# A nanobody against a Rieske domain-containing protein

This site on a Rieske domain-containing protein poses a mixed chemical problem: acidic side chains and exposed backbone lie beside proline, tryptophan and histidine rings. A binder must satisfy the polar groups while fitting against the rings.

Target sequence: MSPFVKVAKVADFSPANCKHVEIEDKGISVGLFSIDGKIYAMDGTCPHLGGPLGEGSLDGNVVSCPWHGWTFDVMTGSCRARPGVKLATYDVKTEGEDIFVNLP

Starting nanobody: QVQLQESGGGLVQAGGSLRLSCAASGRTSSIKFMGWFRQAPGKEREFVAAIITSSGSTKYVDSVKGRFTISRDNSKNTVYLEMNSLKPEDTAVYYCGARSDRGGGVLLPDSYEYWGQGTQVTVSS

Predicted complex (target, then binder):
Amino acid sequence: MSPFVKVAKVADFSPANCKHVEIEDKGISVGLFSIDGKIYAMDGTCPHLGGPLGEGSLDGNVVSCPWHGWTFDVMTGSCRARPGVKLATYDVKTEGEDIFVNLP
Amino acid sequence: QVQLQESGGGLVQAGGSLRLSCAASGRTSSIKFMGWFRQAPGKEREFVAAIITSSGSTKYVDSVKGRFTISRDNSKNTVYLEMNSLKPEDTAVYYCGARSDRGGGVLLPDSYEYWGQGTQVTVSS
Repeated sequence: MSPFVKVAKVADFSPANCKHVEIEDKGISVGLFSIDGKIYAMDGTCPHLGGPLGEGSLDGNVVSCPWHGWTFDVMTGSCRARPGVKLATYDVKTEGEDIFVNLP
Repeated sequence: QVQLQESGGGLVQAGGSLRLSCAASGRTSSIKFMGWFRQAPGKEREFVAAIITSSGSTKYVDSVKGRFTISRDNSKNTVYLEMNSLKPEDTAVYYCGARSDRGGGVLLPDSYEYWGQGTQVTVSS
């Protein structure tokens, strides 16, 4: 079972609604998205051109990749541009002022 | 209400260098993405480079990687395009674009809300 990794602080989402985090020791990127006060976590690397999804534009539960504008549902990881493409999503927990994500 | 003004274009020999500037004024605090595009005669406006203002993350079209550098001066709301090792195929009108935190992508000219008037770059052999 993978441990939870600290990736952000609650204060990072006031007023921003997105954050892109590189997890150096695991070689992965995580996109974090604040929707109605709840934090969602998804694979941060857009499969199209490698864009940093956590630096994209969030509208409702849909993030646009900042590079080519592919869109993903951040709650499910589903890609609208390519049916069948689905990014990993990760469990999130908040402990005090810190945000943790369950990474593989 | 954002105004963009490009400068720094001109005539240069192949292998030479130019530095383009794009000064942003007005309500610039809403701008999250800025980019450079270029348009040669008879062609559509094509992406060159972009920068995300908050992180400094950049994206380049493959044909200019290693030769062009986009950068930003936070204190002056100015974006630069350093162009080195210029080739005749770089000849074009160069446009600066800016957009807020809305859907779309920096590679897509239709996603930009504000444009400058353009500056001509001519590279002779």

All structures and binding effects here are predicted by computer, not measured in a laboratory. Numbering runs sequentially along each chain, without an antibody scheme. Each round changes one binder residue in the best design so far and is judged against that design.

## The CDR3 loop

Q: Binder V106 rests against target P66 and W67 and forms backbone hydrogen bonds with them. What does V106I do?

A: The modelled interaction gets much weaker, and no reliable pose emerges. Isoleucine's extra carbon may disturb a close fit, so valine stays.

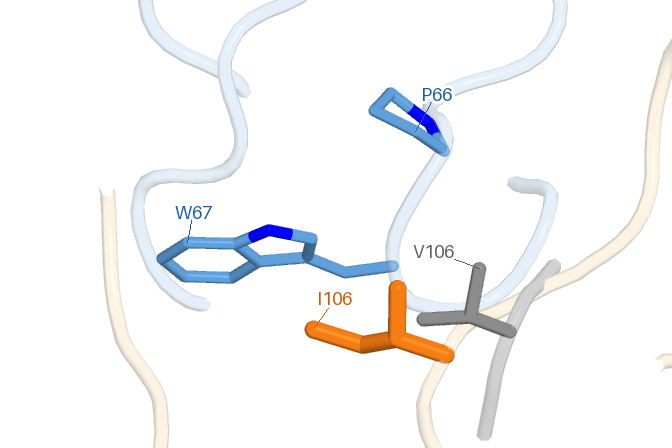
V106I beside target P66 and W67, with the old side chain gray, the new one orange and target residues blue. In every panel, a dashed line is a polar contact in that particular model; a bond that most other predictions lack is treated as absent in the text.

Q: Binder R99 has no lasting contact with the target. How does R99K fare?

A: The modelled interaction weakens sharply and the placement becomes uncertain. Contacts do not explain this, though arginine may support the loop's shape. R99 remains.

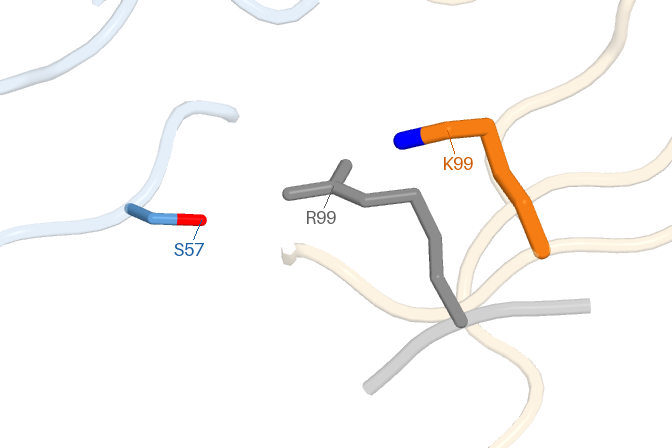
R99K near target S57.

Q: Its neighbour S100 also lacks a lasting target contact. What follows from S100T?

A: The modelled interaction gets stronger, and T100 is carried forward. Threonine makes no steady contact either, so any benefit is probably indirect, perhaps from its branched side chain restraining CDR3.

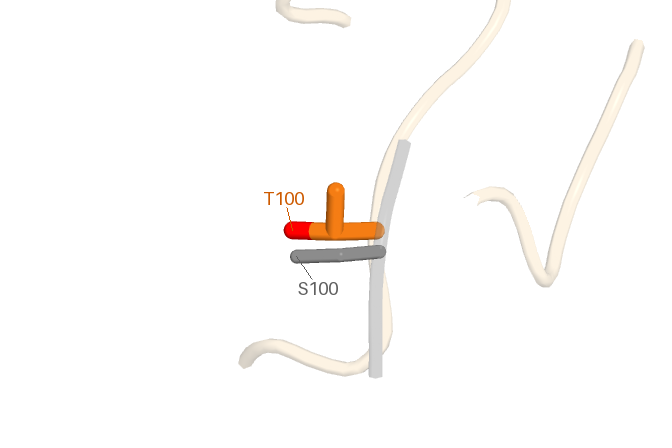
S100T, with no target residue close enough to draw.

## CDR2 facing target E55 and W67

Q: Binder S55 hydrogen-bonds to target E55. What happens with S55F?

A: The modelled interaction is far weaker, with no dependable pose. Phenylalanine cannot supply that bond and may crowd the acid. Serine is kept.

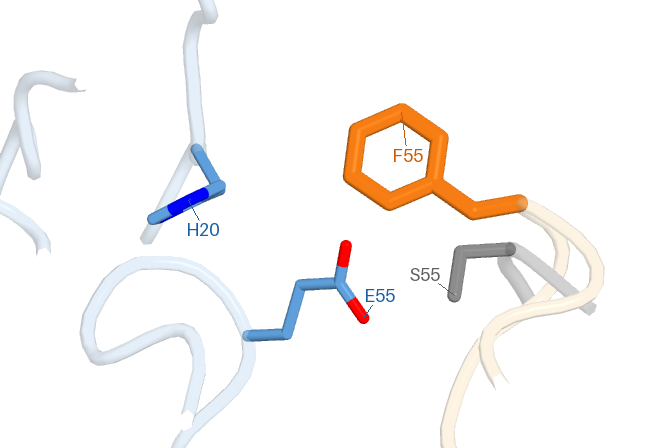
S55F laid onto the earlier design's pose, with target H20 and E55.

Q: Binder K59 lies against target W67. What is the effect of K59Q?

A: A large weakening of the modelled interaction rules it out, and the binder's position is unresolved. Glutamine is shorter and neutral, so it may suit the tryptophan ring less well.

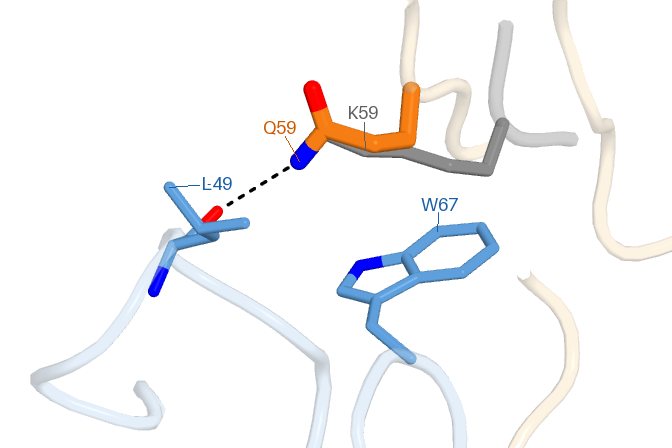
K59Q with target L49 and W67.

Q: Binder S57 also hydrogen-bonds to target E55. How does S57R compare?

A: The modelled interaction gets stronger, and R57 joins T100 in the best design so far. Arginine forms salt bridges with target E22 and E55 and packs against P52, E55 and W67. Its length probably lets it lie along the rings while its charged tip reaches the acids.

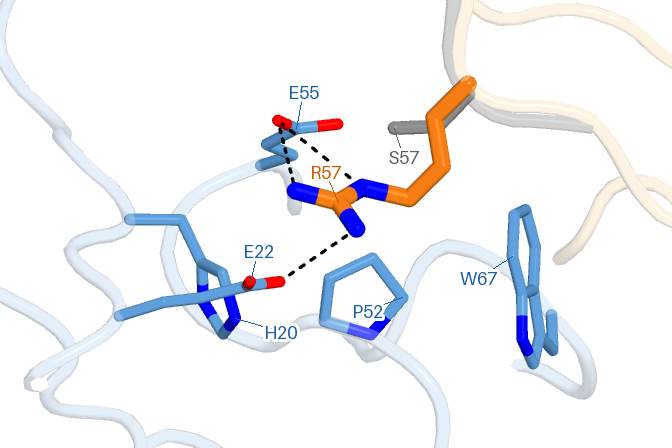
S57R with target H20, E22, P52, E55 and W67.

Q: What does K59W do to the binder lysine that leans on target W67?

A: The modelled interaction gets much weaker, and no clear pose forms. Tryptophan offers a broad surface but lacks lysine's charge and flexibility, which may matter more. Lysine stays.

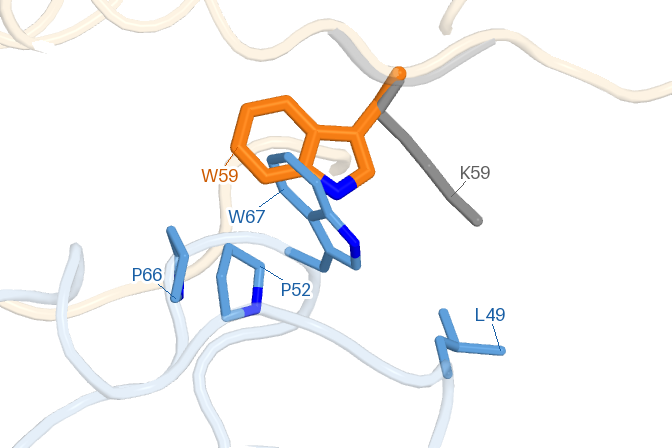
K59W laid onto the earlier design's pose, with target L49, P52, P66 and W67.

## CDR3 and CDR2 along target E55 to S57

Q: Binder D101, in CDR3, touches and hydrogen-bonds to target S57. What comes of D101T?

A: The modelled interaction weakens greatly, so aspartate remains. Threonine holds no steady contact. Binder K32 also loses its bond to the target's G56 backbone, F33 leaves target P66, and I52 leaves target E55. Aspartate's bond seems to help position the other loops.

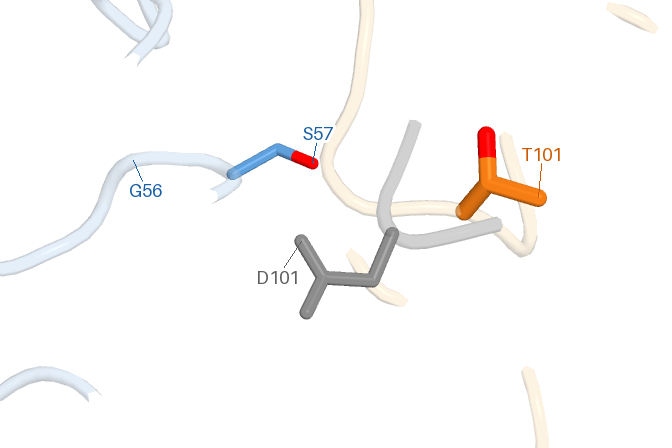
D101T with target G56 and S57.

Q: Binder R57 pairs with target E22 and E55 and packs against P52, E55 and W67. What does R57V do?

A: The modelled interaction becomes far weaker, without a trustworthy pose. Short, nonpolar valine presumably offers the acids nothing. Arginine is retained.

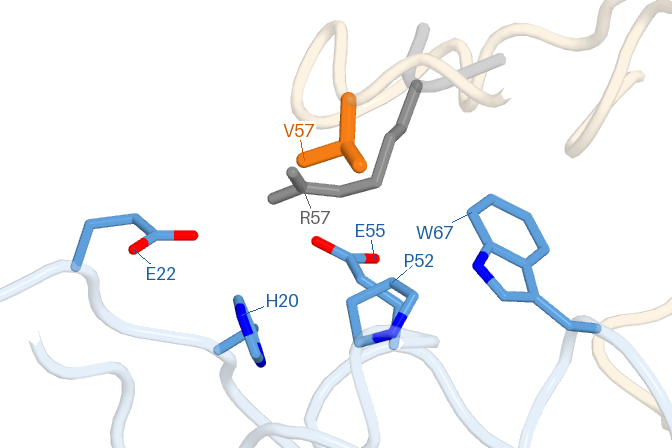
R57V with target H20, E22, P52, E55 and W67.

Q: Binder G103, in CDR3, only grazes target S57 and S64. How does G103K fare?

A: The modelled interaction gets much weaker, and glycine stays. Lysine forms a salt bridge with target D59, and binder R102 gains bonds to the target's E55 and G56 backbone. However, the same K32, F33 and I52 contacts vanish as with D101T. The new pairing apparently shifts the binder at too high a cost.

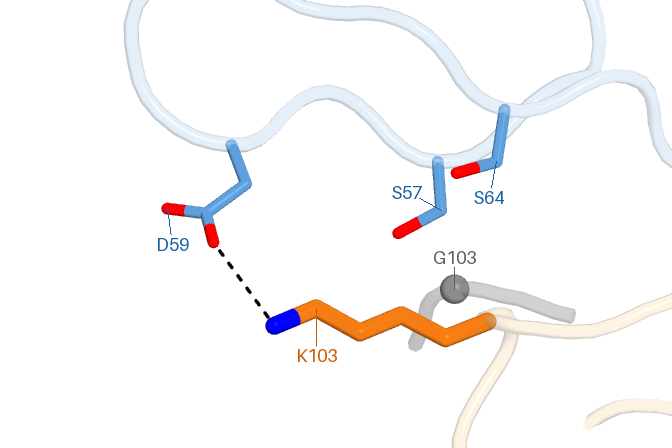
G103K with target S57, D59 and S64.

Q: What happens when R57Q replaces the binder arginine that bridges target E22 and E55?

A: The modelled interaction weakens markedly, no pose is convincing, and the change is dropped. Glutamine can hydrogen-bond, but probably lacks the reach and charge to engage both acids.

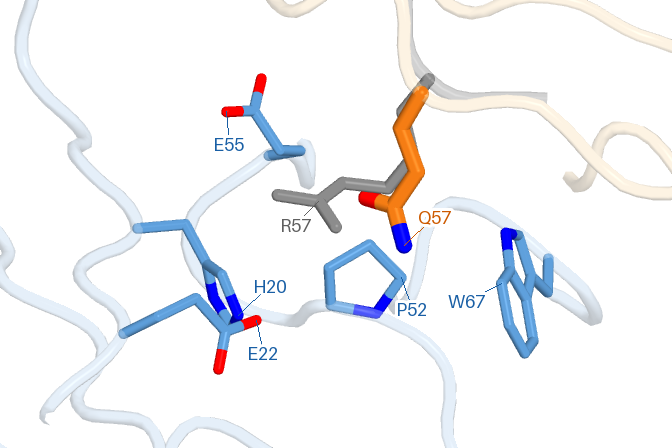
R57Q with target H20, E22, P52, E55 and W67.

Q: The same arginine also covers target P52 and W67. What about R57I?

A: The modelled interaction is much weaker, so R57 stays. Isoleucine still touches those rings, but the salt bridges disappear. Binder K32 and R102 lose their bonds to target G56 and S57 respectively, and binder I52 leaves target P66. Packing alone seems unable to replace arginine.

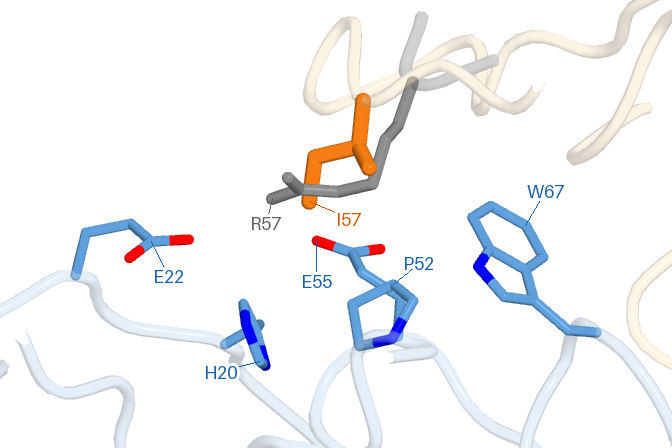
R57I with target H20, E22, P52, E55 and W67.

## Around target P66 and W67

Q: Binder G104, in CDR3, brushes target S64, C65 and G69. What is the result of G104F?

A: The modelled interaction gets far weaker and the pose is in doubt. A ring may not fit here, or the loop may need glycine's flexibility. G104 is kept.

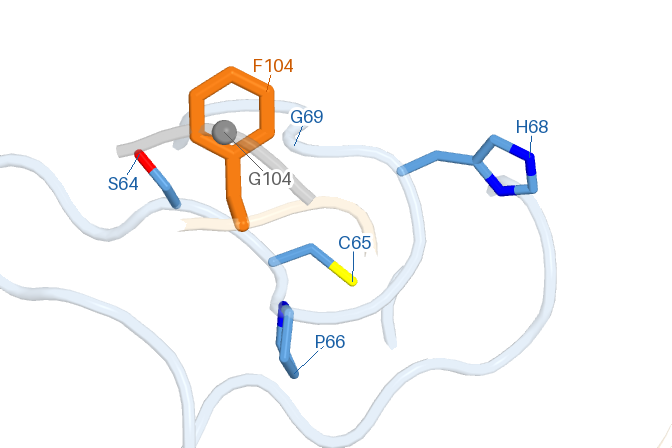
G104F with target S64, C65, P66, H68 and G69.

Q: Binder I52, in CDR2, sits against target E55, P66 and W67. How does I52L compare?

A: The modelled interaction gets weaker, so isoleucine remains. Leucine keeps P66 and W67 but loses E55. Binder S55 now packs against target E55, and the binder's G103 backbone bonds to target S57. Meanwhile binder K32, F33 and D101 lose their links to target G56, P66 and S57 respectively. Moving the side chain's branch seems to reseat the binder.

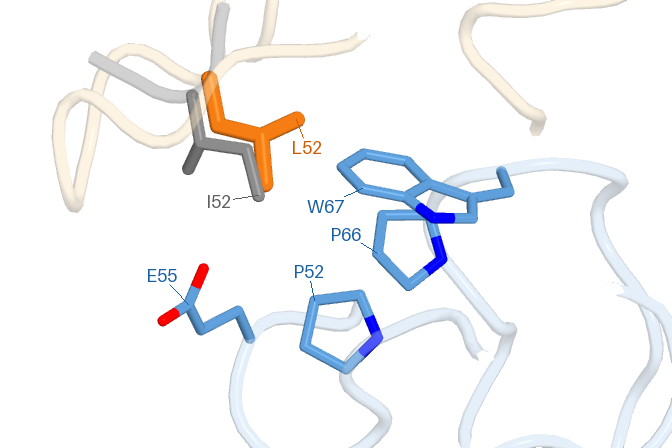
I52L with target P52, E55, P66 and W67.

Q: What does K59F do where the binder's lysine meets target W67?

A: The modelled interaction weakens severely, with no settled pose, and lysine stays. Together with glutamine and tryptophan, this suggests the position needs a slender, positively charged side chain.

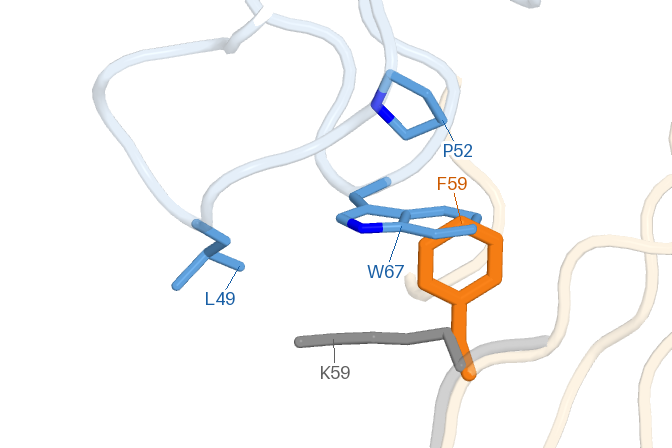
K59F laid onto the earlier design's pose, with target L49, P52 and W67.

Q: Binder V106 still packs against and hydrogen-bonds to target P66 and W67. How does V106I fare with T100 and R57 present?

A: Again the modelled interaction gets much weaker, and valine is kept. This time isoleucine preserves both the packing and the backbone bonds, so contacts do not explain the loss. Subtle crowding remains possible.

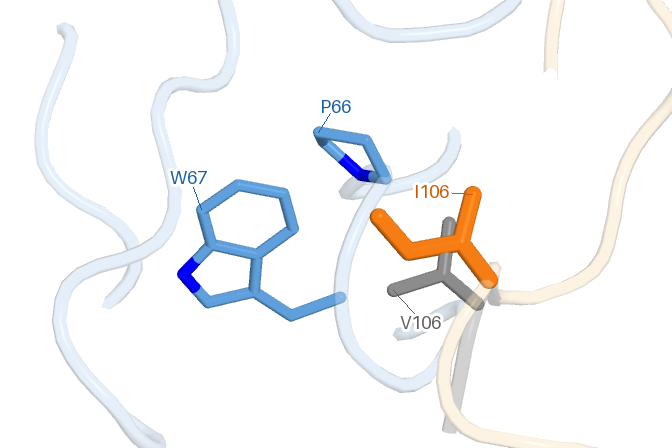
V106I in the updated design, with target P66 and W67.

Q: Binder T58, in CDR2, makes only glancing contact with target W67. What follows from T58L?

A: The modelled interaction is far weaker and the placement unreliable, so threonine remains. So light a contact explains little, but threonine may support the backbone between binder R57 and K59.

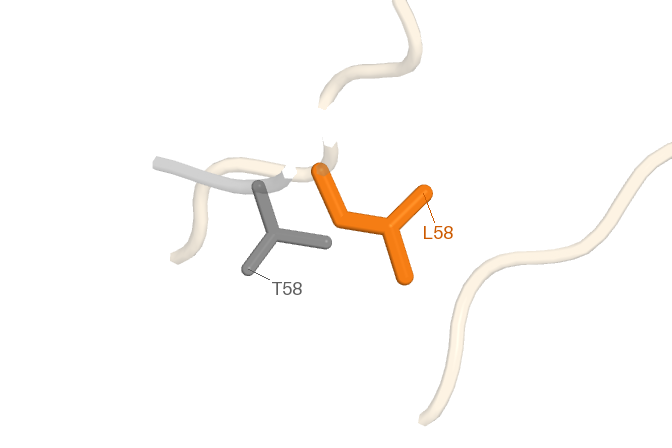
T58L, with no target residue close enough to draw.

## CDR3 beside target S57

Q: Binder R102 hydrogen-bonds through its backbone to target S57. What does R102L do?

A: The modelled interaction gets much weaker, no firm pose appears, and arginine stays. Leucine could make the same backbone bond, so the loss may reflect altered loop shape or less attraction to this acidic surface.

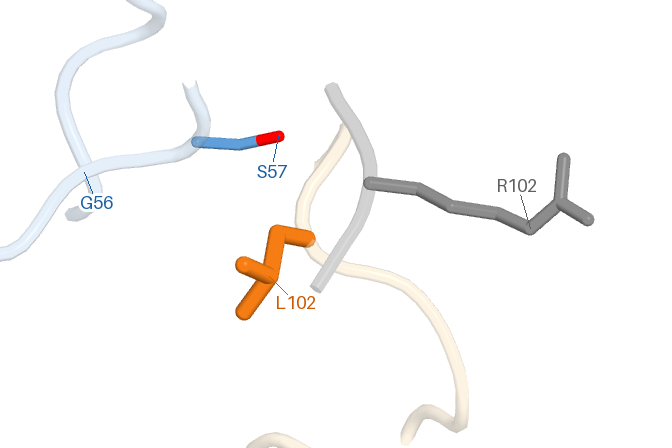
R102L with target G56 and S57.

## The whole interface

The best design overall carries S100T and S57R. Its modelled interaction is much stronger than the starting design's, and its interface is predicted with moderate confidence.

Final nanobody: QVQLQESGGGLVQAGGSLRLSCAASGRTSSIKFMGWFRQAPGKEREFVAAIITSSGRTKYVDSVKGRFTISRDNSKNTVYLEMNSLKPEDTAVYYCGARTDRGGGVLLPDSYEYWGQGTQVTVSS

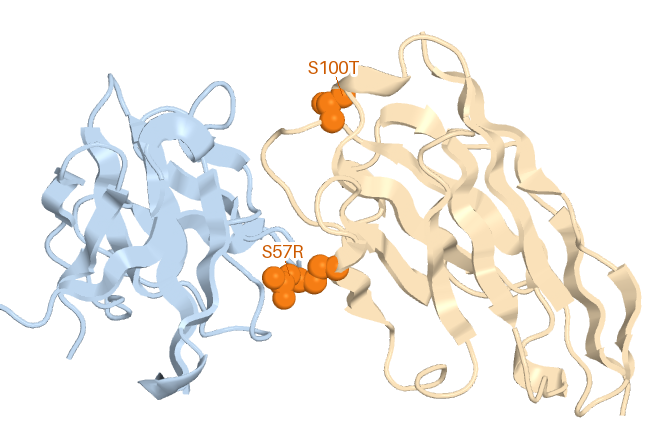
The final complex, with the target pale blue, the binder pale orange and the side chains that differ from the start as orange spheres.

At target E22 and E55, the predictions favor a long, positive side chain, binder R57, with small, polar S55 alongside. Around target P66 and W67, they favor closely fitted I52 and V106 and a lysine at binder position 59. Binder D101 and the R102 backbone hold target S57. Binder K32 on the target's E55 and G56 backbone, F33 on P66, L107 on W67 and H68, and L108 on H68 complete the interface, though these binder positions remain untested.

Within the binder's loops, the predictions favor threonine at 58 and 100, arginine at 99 and 102, and glycine at 103 and 104. They argue against aromatic rings at 55, 59 and 104, against swapping R57 or K59 for neutral residues, and against gaining a salt bridge at the expense of established contacts.